Side-chain changes in a nanobody against a Fido domain-containing protein

The target was a Fido domain-containing protein from a Candidatus Woesearchaeota archaeon.

Target sequence: MFIEKDVINLNKLFSNGIIRNKGSLSFALSSIKNKGSLEQLSYLARAVITDHVFEDGNKRTAAVLIIAYFTEFEIGFDKERITKAVLDIAAKNITNIAKIRRMIKNVIR

Starting nanobody sequence: DVQLQASGGGSVQAGGSLRLSCVASQNVKGFILIGWYRQVPGSQRERVALIFPERPTYAGSVEGRFTISRDNAKNSIYLQMNNLKPEDSAVYYCRAISLNLYWGQGTQVTVSS

In silico complex, binder last:
């Protein structure tokens, strides 16, 4: 699935890949290895969007992470809804995983 | 609008090799995910190999036999298919993902016993 290098390389599409919060990223990647596909993605989204894993480009990195995840599992999604979900999580400083999971699930078609 | 042009298909005997190519009309460096899918008539399209964004992943049925690679200078991805089996027969499609989704036309691969 995702490893740390994948997430860094996605951020490098928009920024420099510099990690500011390694702890949050490491925890989220451990949770992905433990299964629960939307739950694993929700921990990554929180780390990147709310915990600001990267120096810059966090929202864009989170959006493409979600796109890549749904693409790999062949899950249909609405790109505009992904953008809105990421912006809403950031603007409202959402930290609750269950809420983040529901918001990510709502981008599914 | 990105266009994807797939080529390299053909007929080969079991145990043989083929190399598929996919050329994009614009720079593939900005793509999140790029790779190959295949489809047998009457079945759903299935993932074969993807690069994400720098690391290759494979379907279990082809791991060890197929190798995906990317040449950013040529805006191309390749699928080297070795030790081909009759069950690898399918139409192979390349796919590219950025903020938009792109599919190429398919190229037929036929593996005879």
């Amino acid at each position: 699935m995702f490893i740390e290098k994948d997430v860094i390389n996605l951020n490098k599409l928009f920024s420099n890949g510099i990690i500011r919060n390694k702890g949050s990223l490491s925890f989220a990647l451990s949770s992905i290895k433990n299964k629960g596909s939307l739950e694993q993605l929700s921990y990554l989204a929180r780390a990147v969007i709310t915990d600001h894993v990267f120096e810059d480009g966090n929202k864009r990195t989170a959006a493409v992470l979600i796109i890549a995840y749904f693409t790999e599992f062949e899950i249909g999604f609405d790109k505009e809804r992904i953008t809105k979900a990421v912006l809403d999580i950031a603007a409202k400083n959402i930290t609750n995983i269950a809420k983040i999971r529901r918001m990510i699930k709502n981008v599914i078609r | 609008d990105v266009q994807l042009q797939a080529s390299g298909g053909g007929s080969v005997q079991a145990g043989g090799s083929l190399r598929l190519s996919c050329v994009a009309s614009q720079n593939v460096k900005g793509f999140i995910l790029i790779g190959w899918y295949r489809q047998v008539p009457g079945s759903q399209r299935e993932r074969v190999a993807l690069i994400f964004p720098e690391r290759p992943t494979y379907a279990g049925s082809v791991e060890g036999r197929f190798t995906i690679s990317r040449d950013n200078a040529k805006n191309s991805i390749y699928l080297q298919m070795n030790n081909l089996k009759p069950e690898d027969s399918a139409v192979y499609y390349c796919r590219a993902i950025s903020l938009n989704l792109y599919w190429g036309q398919g190229t037929q691969v036929t593996v005879s016993s």

Binding was never measured; all structures and outcomes here were computed predictions.

The first mutant carried p.Arg95Gln in the binder's framework (numbered sequentially along the chain), where the arginine had only grazed target Thr71 and Glu74. Against the parent sequence, it lost on predicted affinity. The model could not place it reliably, but a positive charge near the acidic Glu74 may have mattered.

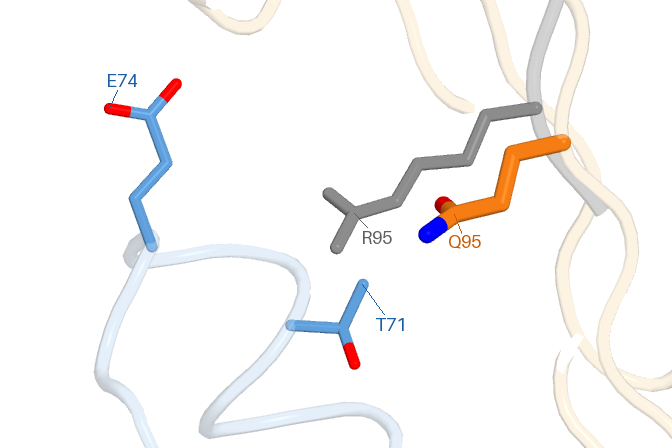
Binder change p.Arg95Gln beside target Thr71 and Glu74, with the old side chain gray, the new one orange and target residues blue. These views use one predicted model apiece and draw its polar contacts as dashes; the text goes by what most predictions agree on, which may be fewer bonds.

The change p.Pro53Phe replaced a CDR2 proline that rested against Asp6, Asn9 and Leu10 on a target helix. Predicted affinity was reduced. No dependable binding geometry emerged, possibly because the large ring did not fit where the compact proline had sat.

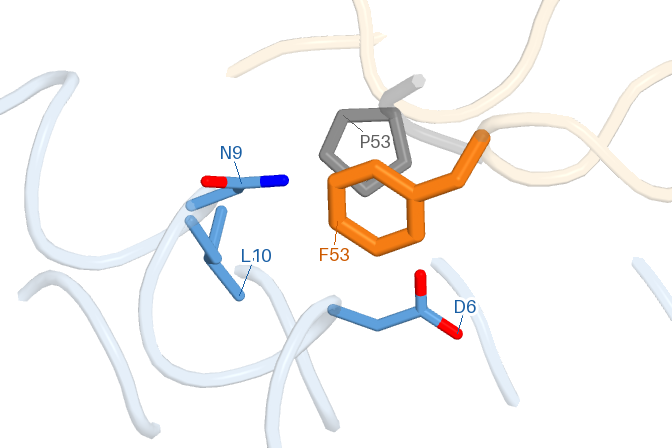
Binder change p.Pro53Phe with target Asp6, Asn9 and Leu10.

With p.Arg95Leu, a hydrophobic side chain replaced the framework arginine lying close to target Thr71 and Glu74. This change was expected to lower affinity. Its contacts were uncertain, though leucine, like glutamine, lacked arginine's reach and charge.

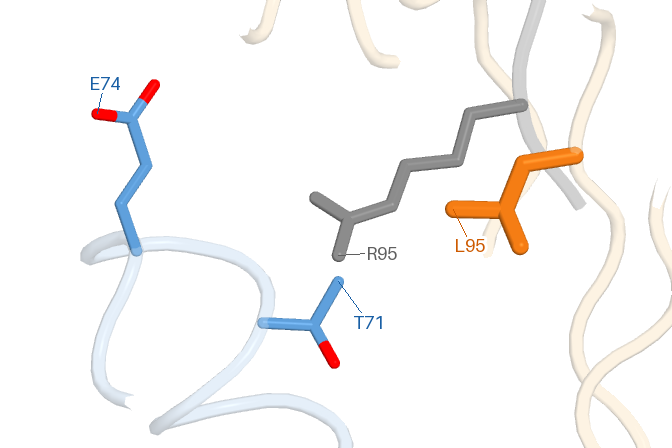
Binder change p.Arg95Leu with target Thr71 and Glu74.

In CDR2, p.Arg55Gly removed a side chain that formed a salt bridge with target Asp6 and a hydrogen bond to the backbone of target Met1. The mutant fell behind the parent sequence in modelled affinity. Its placement was unresolved; glycine could supply neither side-chain interaction and may also have loosened the loop.

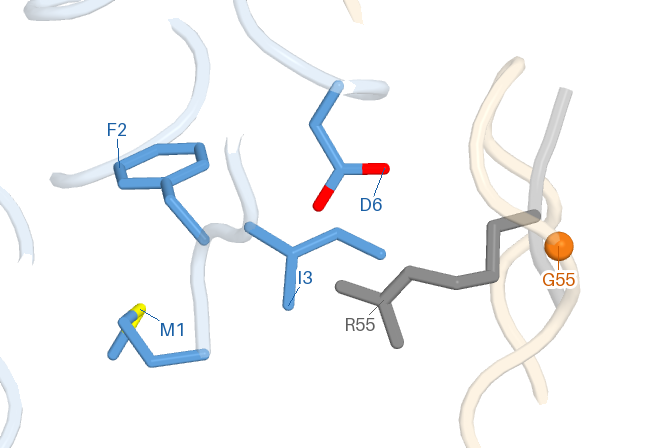
Binder change p.Arg55Gly, overlaid on the parent's pose, with target Met1, Phe2, Ile3 and Asp6.

In CDR1, p.Lys29Gln neutralized a lysine that just brushed target Leu13. Predicted affinity was essentially unchanged, and the parent sequence was retained. Glutamine made the same marginal contact, suggesting that the charge contributed little.

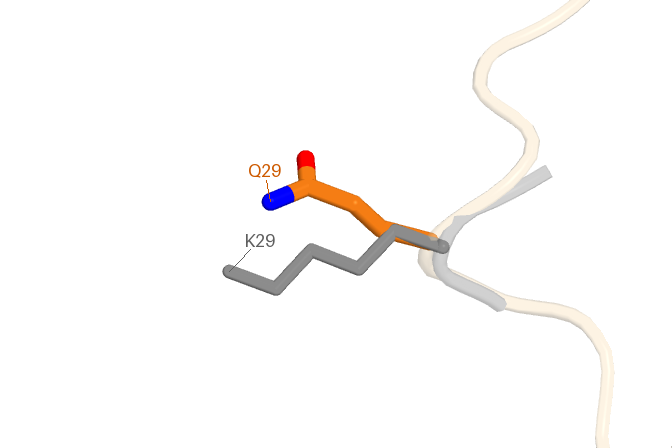
Binder change p.Lys29Gln, with no target residue near enough to draw.

The CDR3 change p.Ile97Leu moved the branch point of a side chain that leaned on target Thr71. It was expected to leave affinity intact and was not kept. Leucine reached target Ile67 and Ala68 as well as Thr71. Elsewhere, binder Leu50 met target Glu72 and binder Arg95 hydrogen-bonded to the backbone of target Thr71, while binder Leu33 lost its contact with that threonine. The rearrangement apparently brought no net benefit.

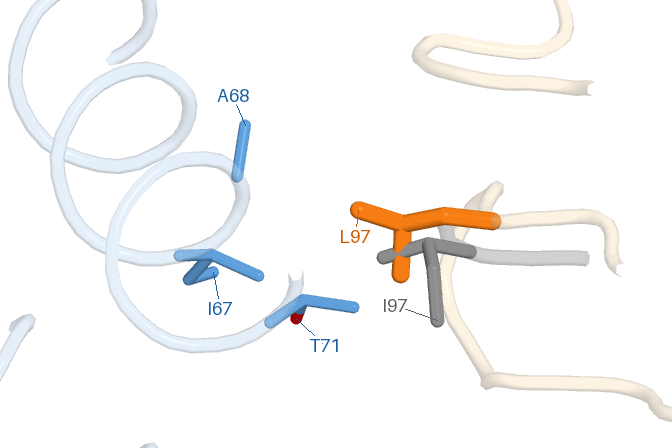
Binder change p.Ile97Leu with target Ile67, Ala68 and Thr71.

The mutant p.Ile97Phe put an aromatic ring in place of the same isoleucine against target Thr71. It lost to the parent sequence on predicted affinity. No trustworthy complex was obtained, and the ring was perhaps too bulky for a space that had accepted leucine.

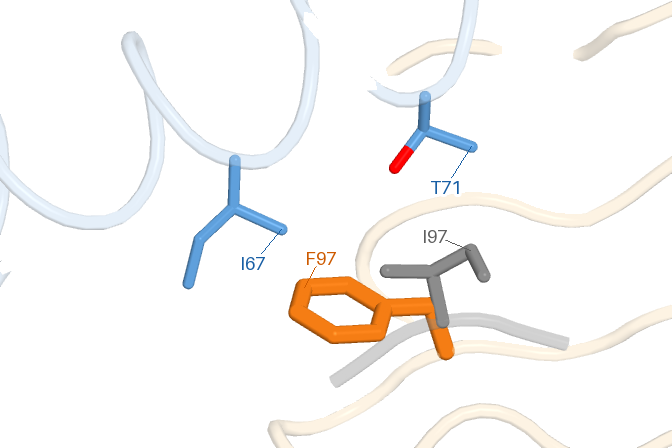
Binder change p.Ile97Phe, overlaid on the parent's pose, with target Ile67 and Thr71.

Further along CDR3, p.Leu101Phe enlarged a residue with no consistent target contact. Computed affinity stayed about the same, so leucine remained. Phenylalanine lay against target Ile67, Phe77 and Lys79, a reminder that added contacts need not improve a prediction.

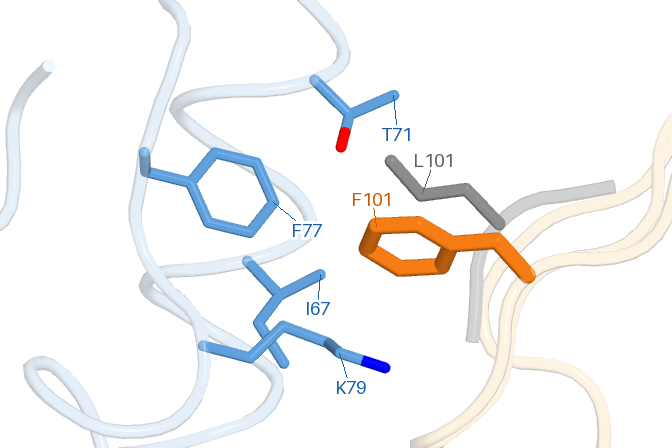
Binder change p.Leu101Phe with target Ile67, Thr71, Phe77 and Lys79.

The change p.Leu99Ser altered a CDR3 residue that had a backbone hydrogen bond to target Lys79. It was expected to weaken binding. The mutant could not be positioned with confidence. Since serine retained the backbone groups, the loss probably reflected a role for leucine's hydrophobic side chain in seating the loop.

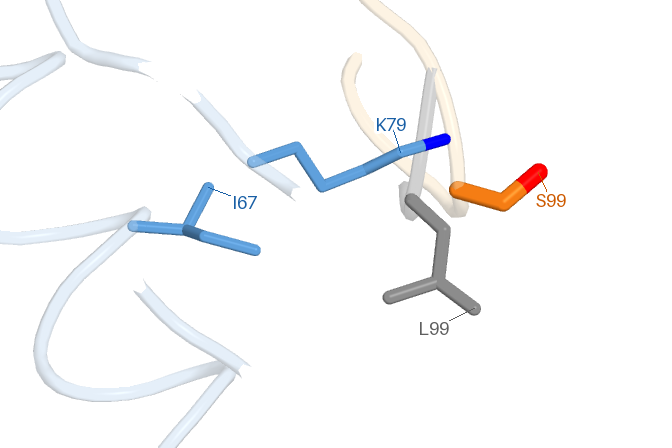
Binder change p.Leu99Ser, overlaid on the parent's pose, with target Ile67 and Lys79.

With p.Leu101Ser, a small polar residue replaced the CDR3 leucine that had no lasting hold on the target. The mutant won on predicted affinity and became the parent sequence. Serine made no stable target contact either, but binder Ile32 gained one with target Ala68. An indirect shift in how the loops settled was plausible, although the contacts did not establish a cause.

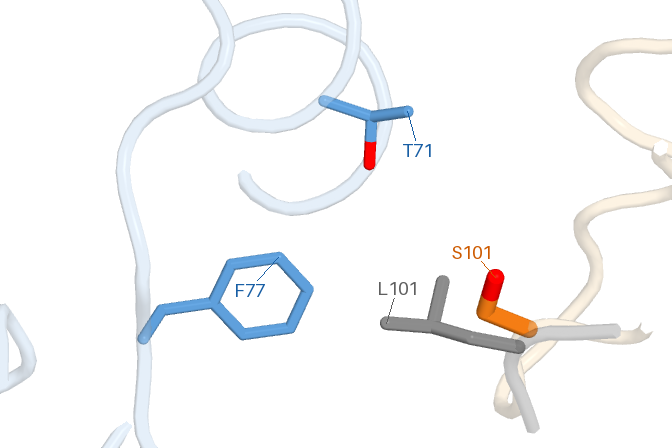
Binder change p.Leu101Ser with target Thr71 and Phe77.

In this background, p.Pro53His replaced the CDR2 proline, which now sat against target Asn9 and Leu10. Modelled affinity dropped. As with phenylalanine, the binding geometry was uncertain, suggesting that this spot needed proline's small size, its backbone constraint, or both.

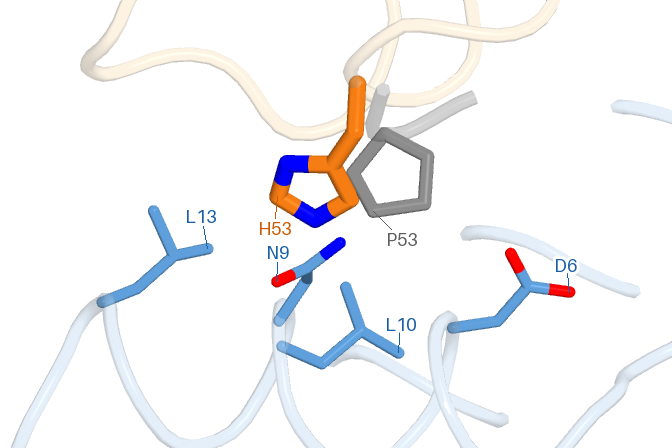
Binder change p.Pro53His with target Asp6, Asn9, Leu10 and Leu13.

The change p.Arg55Leu exchanged the CDR2 arginine, then touching target Ile3 and salt-bridged to target Asp6, for a nonpolar residue. It was expected to lower affinity sharply. New contacts could not be assigned reliably. Neither glycine nor leucine had substituted for arginine, which pointed to the charge pair as the likely requirement.

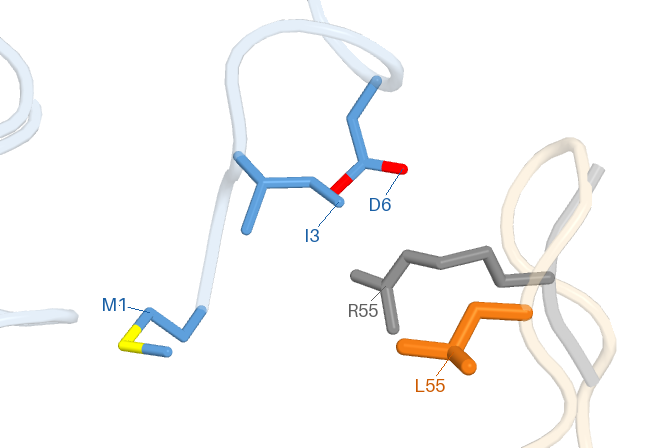
Binder change p.Arg55Leu with target Met1, Ile3 and Asp6.

Back in the framework, p.Arg95His replaced an arginine that by now formed a salt bridge with target Glu74. Against the parent sequence, the mutant lost on computed affinity. Histidine held no persistent target contact. Binder Arg47 and Leu99 gained backbone hydrogen bonds to target Glu74 and Lys79, respectively, but binder Tyr37 lost its hydrogen bond to Glu74, and binder Ile32 and Glu54 lost their packing against target Ala68 and Asn9. Shorter and mostly neutral, histidine probably shared the shortcomings of glutamine and leucine.

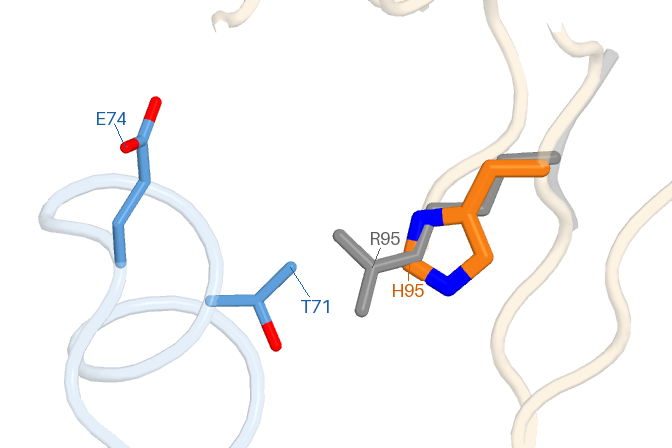
Binder change p.Arg95His with target Thr71 and Glu74.

The CDR2 change p.Phe52Leu removed a ring that lay against target Phe2, Asp6 and Ala68. Predicted affinity improved, and the change was carried forward. Leucine kept contact with target Phe2 and Ala68 and exchanged Asp6 for Glu72, while binder Leu99 regained its backbone hydrogen bond to target Lys79. A smaller hydrophobic group may have fitted better between these helical stretches of the target.

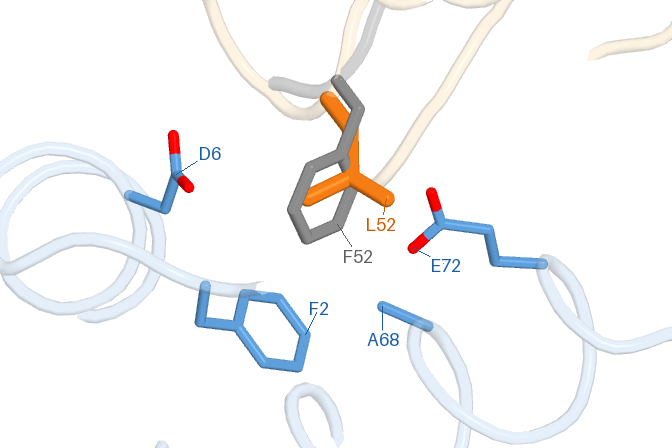
Binder change p.Phe52Leu with target Phe2, Asp6, Ala68 and Glu72.

The mutant p.Lys29Thr put a shorter residue in place of the CDR1 lysine, which at this stage made no regular target contact. It was expected to leave affinity about where it was and was not adopted. Threonine only skimmed target Leu13, again suggesting a tolerant position at the rim.

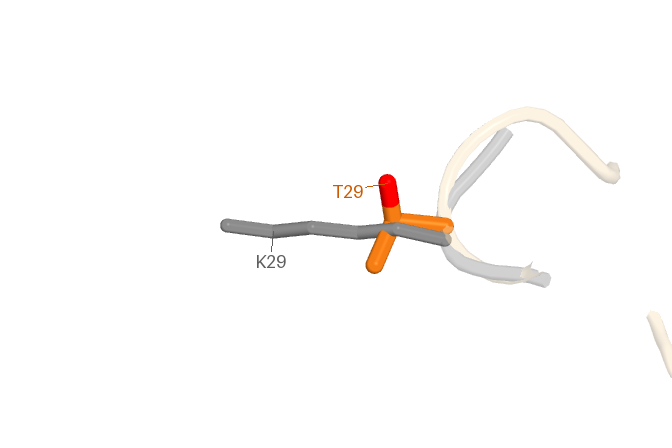
Binder change p.Lys29Thr, with no target residue near enough to draw.

In CDR3, p.Ile97Val trimmed one carbon from the isoleucine resting on target Thr71. The mutant beat the parent sequence on predicted affinity and took its place. Valine made only light contact with target Ile67 and Thr71, so extra packing did not explain the gain. Together with the leucine and phenylalanine results, this suggested limited room beside the target helix.

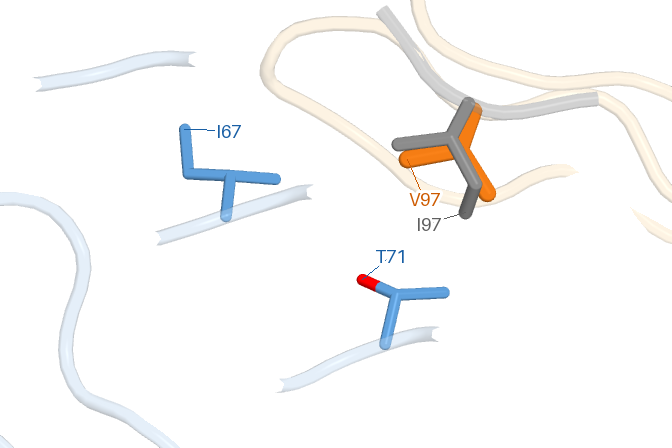
Binder change p.Ile97Val with target Ile67 and Thr71.

In CDR1, p.Ile32Ala cut back a side chain nestled against target Val64, Ile67 and Ala68. Modelled affinity rose, and the change joined the parent sequence. Alanine lightly touched target Leu10, Leu13, Val64 and Ala68, while binder Leu99 now packed against target Phe14 and Val64. Binder Tyr37 lost its hydrogen bond to target Glu74, and binder Glu54 and Arg55 lost their packing with target Asn9 and Ile3, respectively. Removing bulk may have let CDR3 settle onto the hydrophobic patch, outweighing those losses.

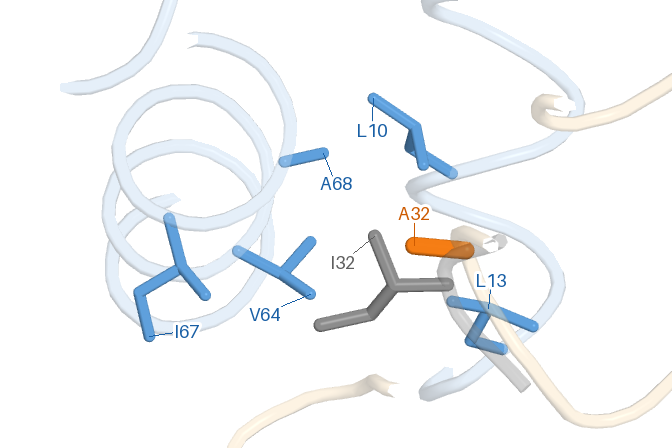
Binder change p.Ile32Ala with target Leu10, Leu13, Val64, Ile67 and Ala68.

The change p.Glu54Asp shortened an acidic CDR2 side chain that grazed target Asn9. It was expected to leave affinity intact, and glutamate stayed. Aspartate formed a hydrogen bond to that asparagine, perhaps gaining little over the bonds both groups could make with water.

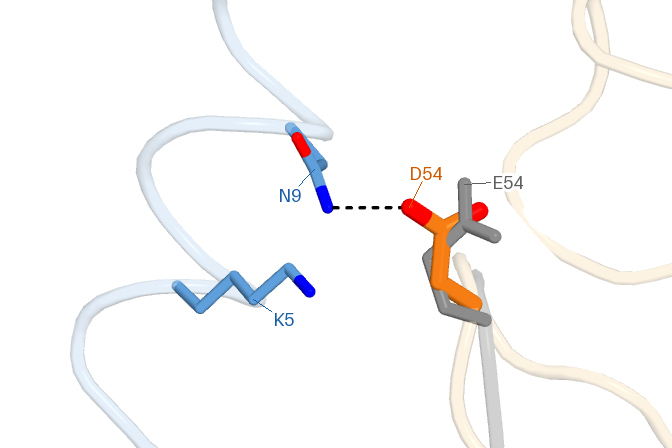
Binder change p.Glu54Asp with target Lys5 and Asn9.

The best design combined p.Ile32Ala, p.Phe52Leu, p.Ile97Val and p.Leu101Ser. It was predicted to bind far better than the starting nanobody, and its interface was modelled with confidence.

Final nanobody sequence: DVQLQASGGGSVQAGGSLRLSCVASQNVKGFALIGWYRQVPGSQRERVALILPERPTYAGSVEGRFTISRDNAKNSIYLQMNNLKPEDSAVYYCRAVSLNSYWGQGTQVTVSS

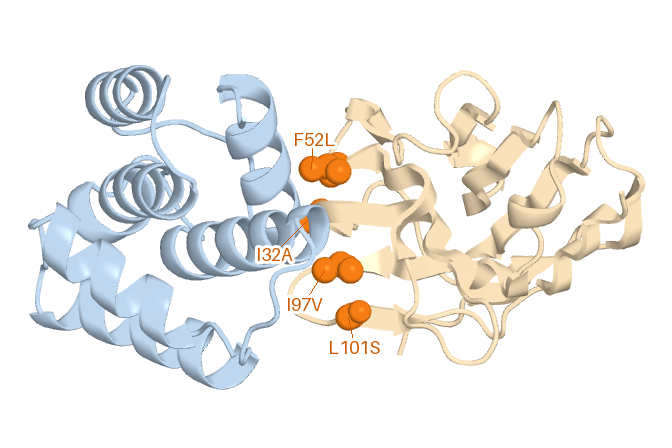
The whole final complex, with the target pale blue, the binder pale orange and the side chains that differ from the start as orange spheres.

The predictions favored a binder with compact, mostly nonpolar side chains against the target's helices. In the final model, binder Pro53 sat on target Asp6, Asn9 and Leu10, and binder Leu99 on target Phe14, Arg60 and Val64. Binder Leu33 and Leu52 met target Thr71 and Glu72, respectively. Hydrogen bonds joined binder Asn100 to target Lys79 and the backbone of binder Arg47 to target Glu74. Binder positions 33, 47 and 100 were never varied, so their preferences remained untested.

Among the binder residues tried, the predictions preferred alanine at 32, leucine at 52, valine at 97 and serine at 101, each smaller than the original, while positions 29 and 54 tolerated the changes made. They also favored keeping proline at 53, leucine at 99, and arginine at 55 and 95 near target Asp6 and Glu74, although neither salt bridge was among the final model's main contacts. They argued against removing either positive charge, putting a small polar residue at 99, or introducing an aromatic ring at 53 or 97.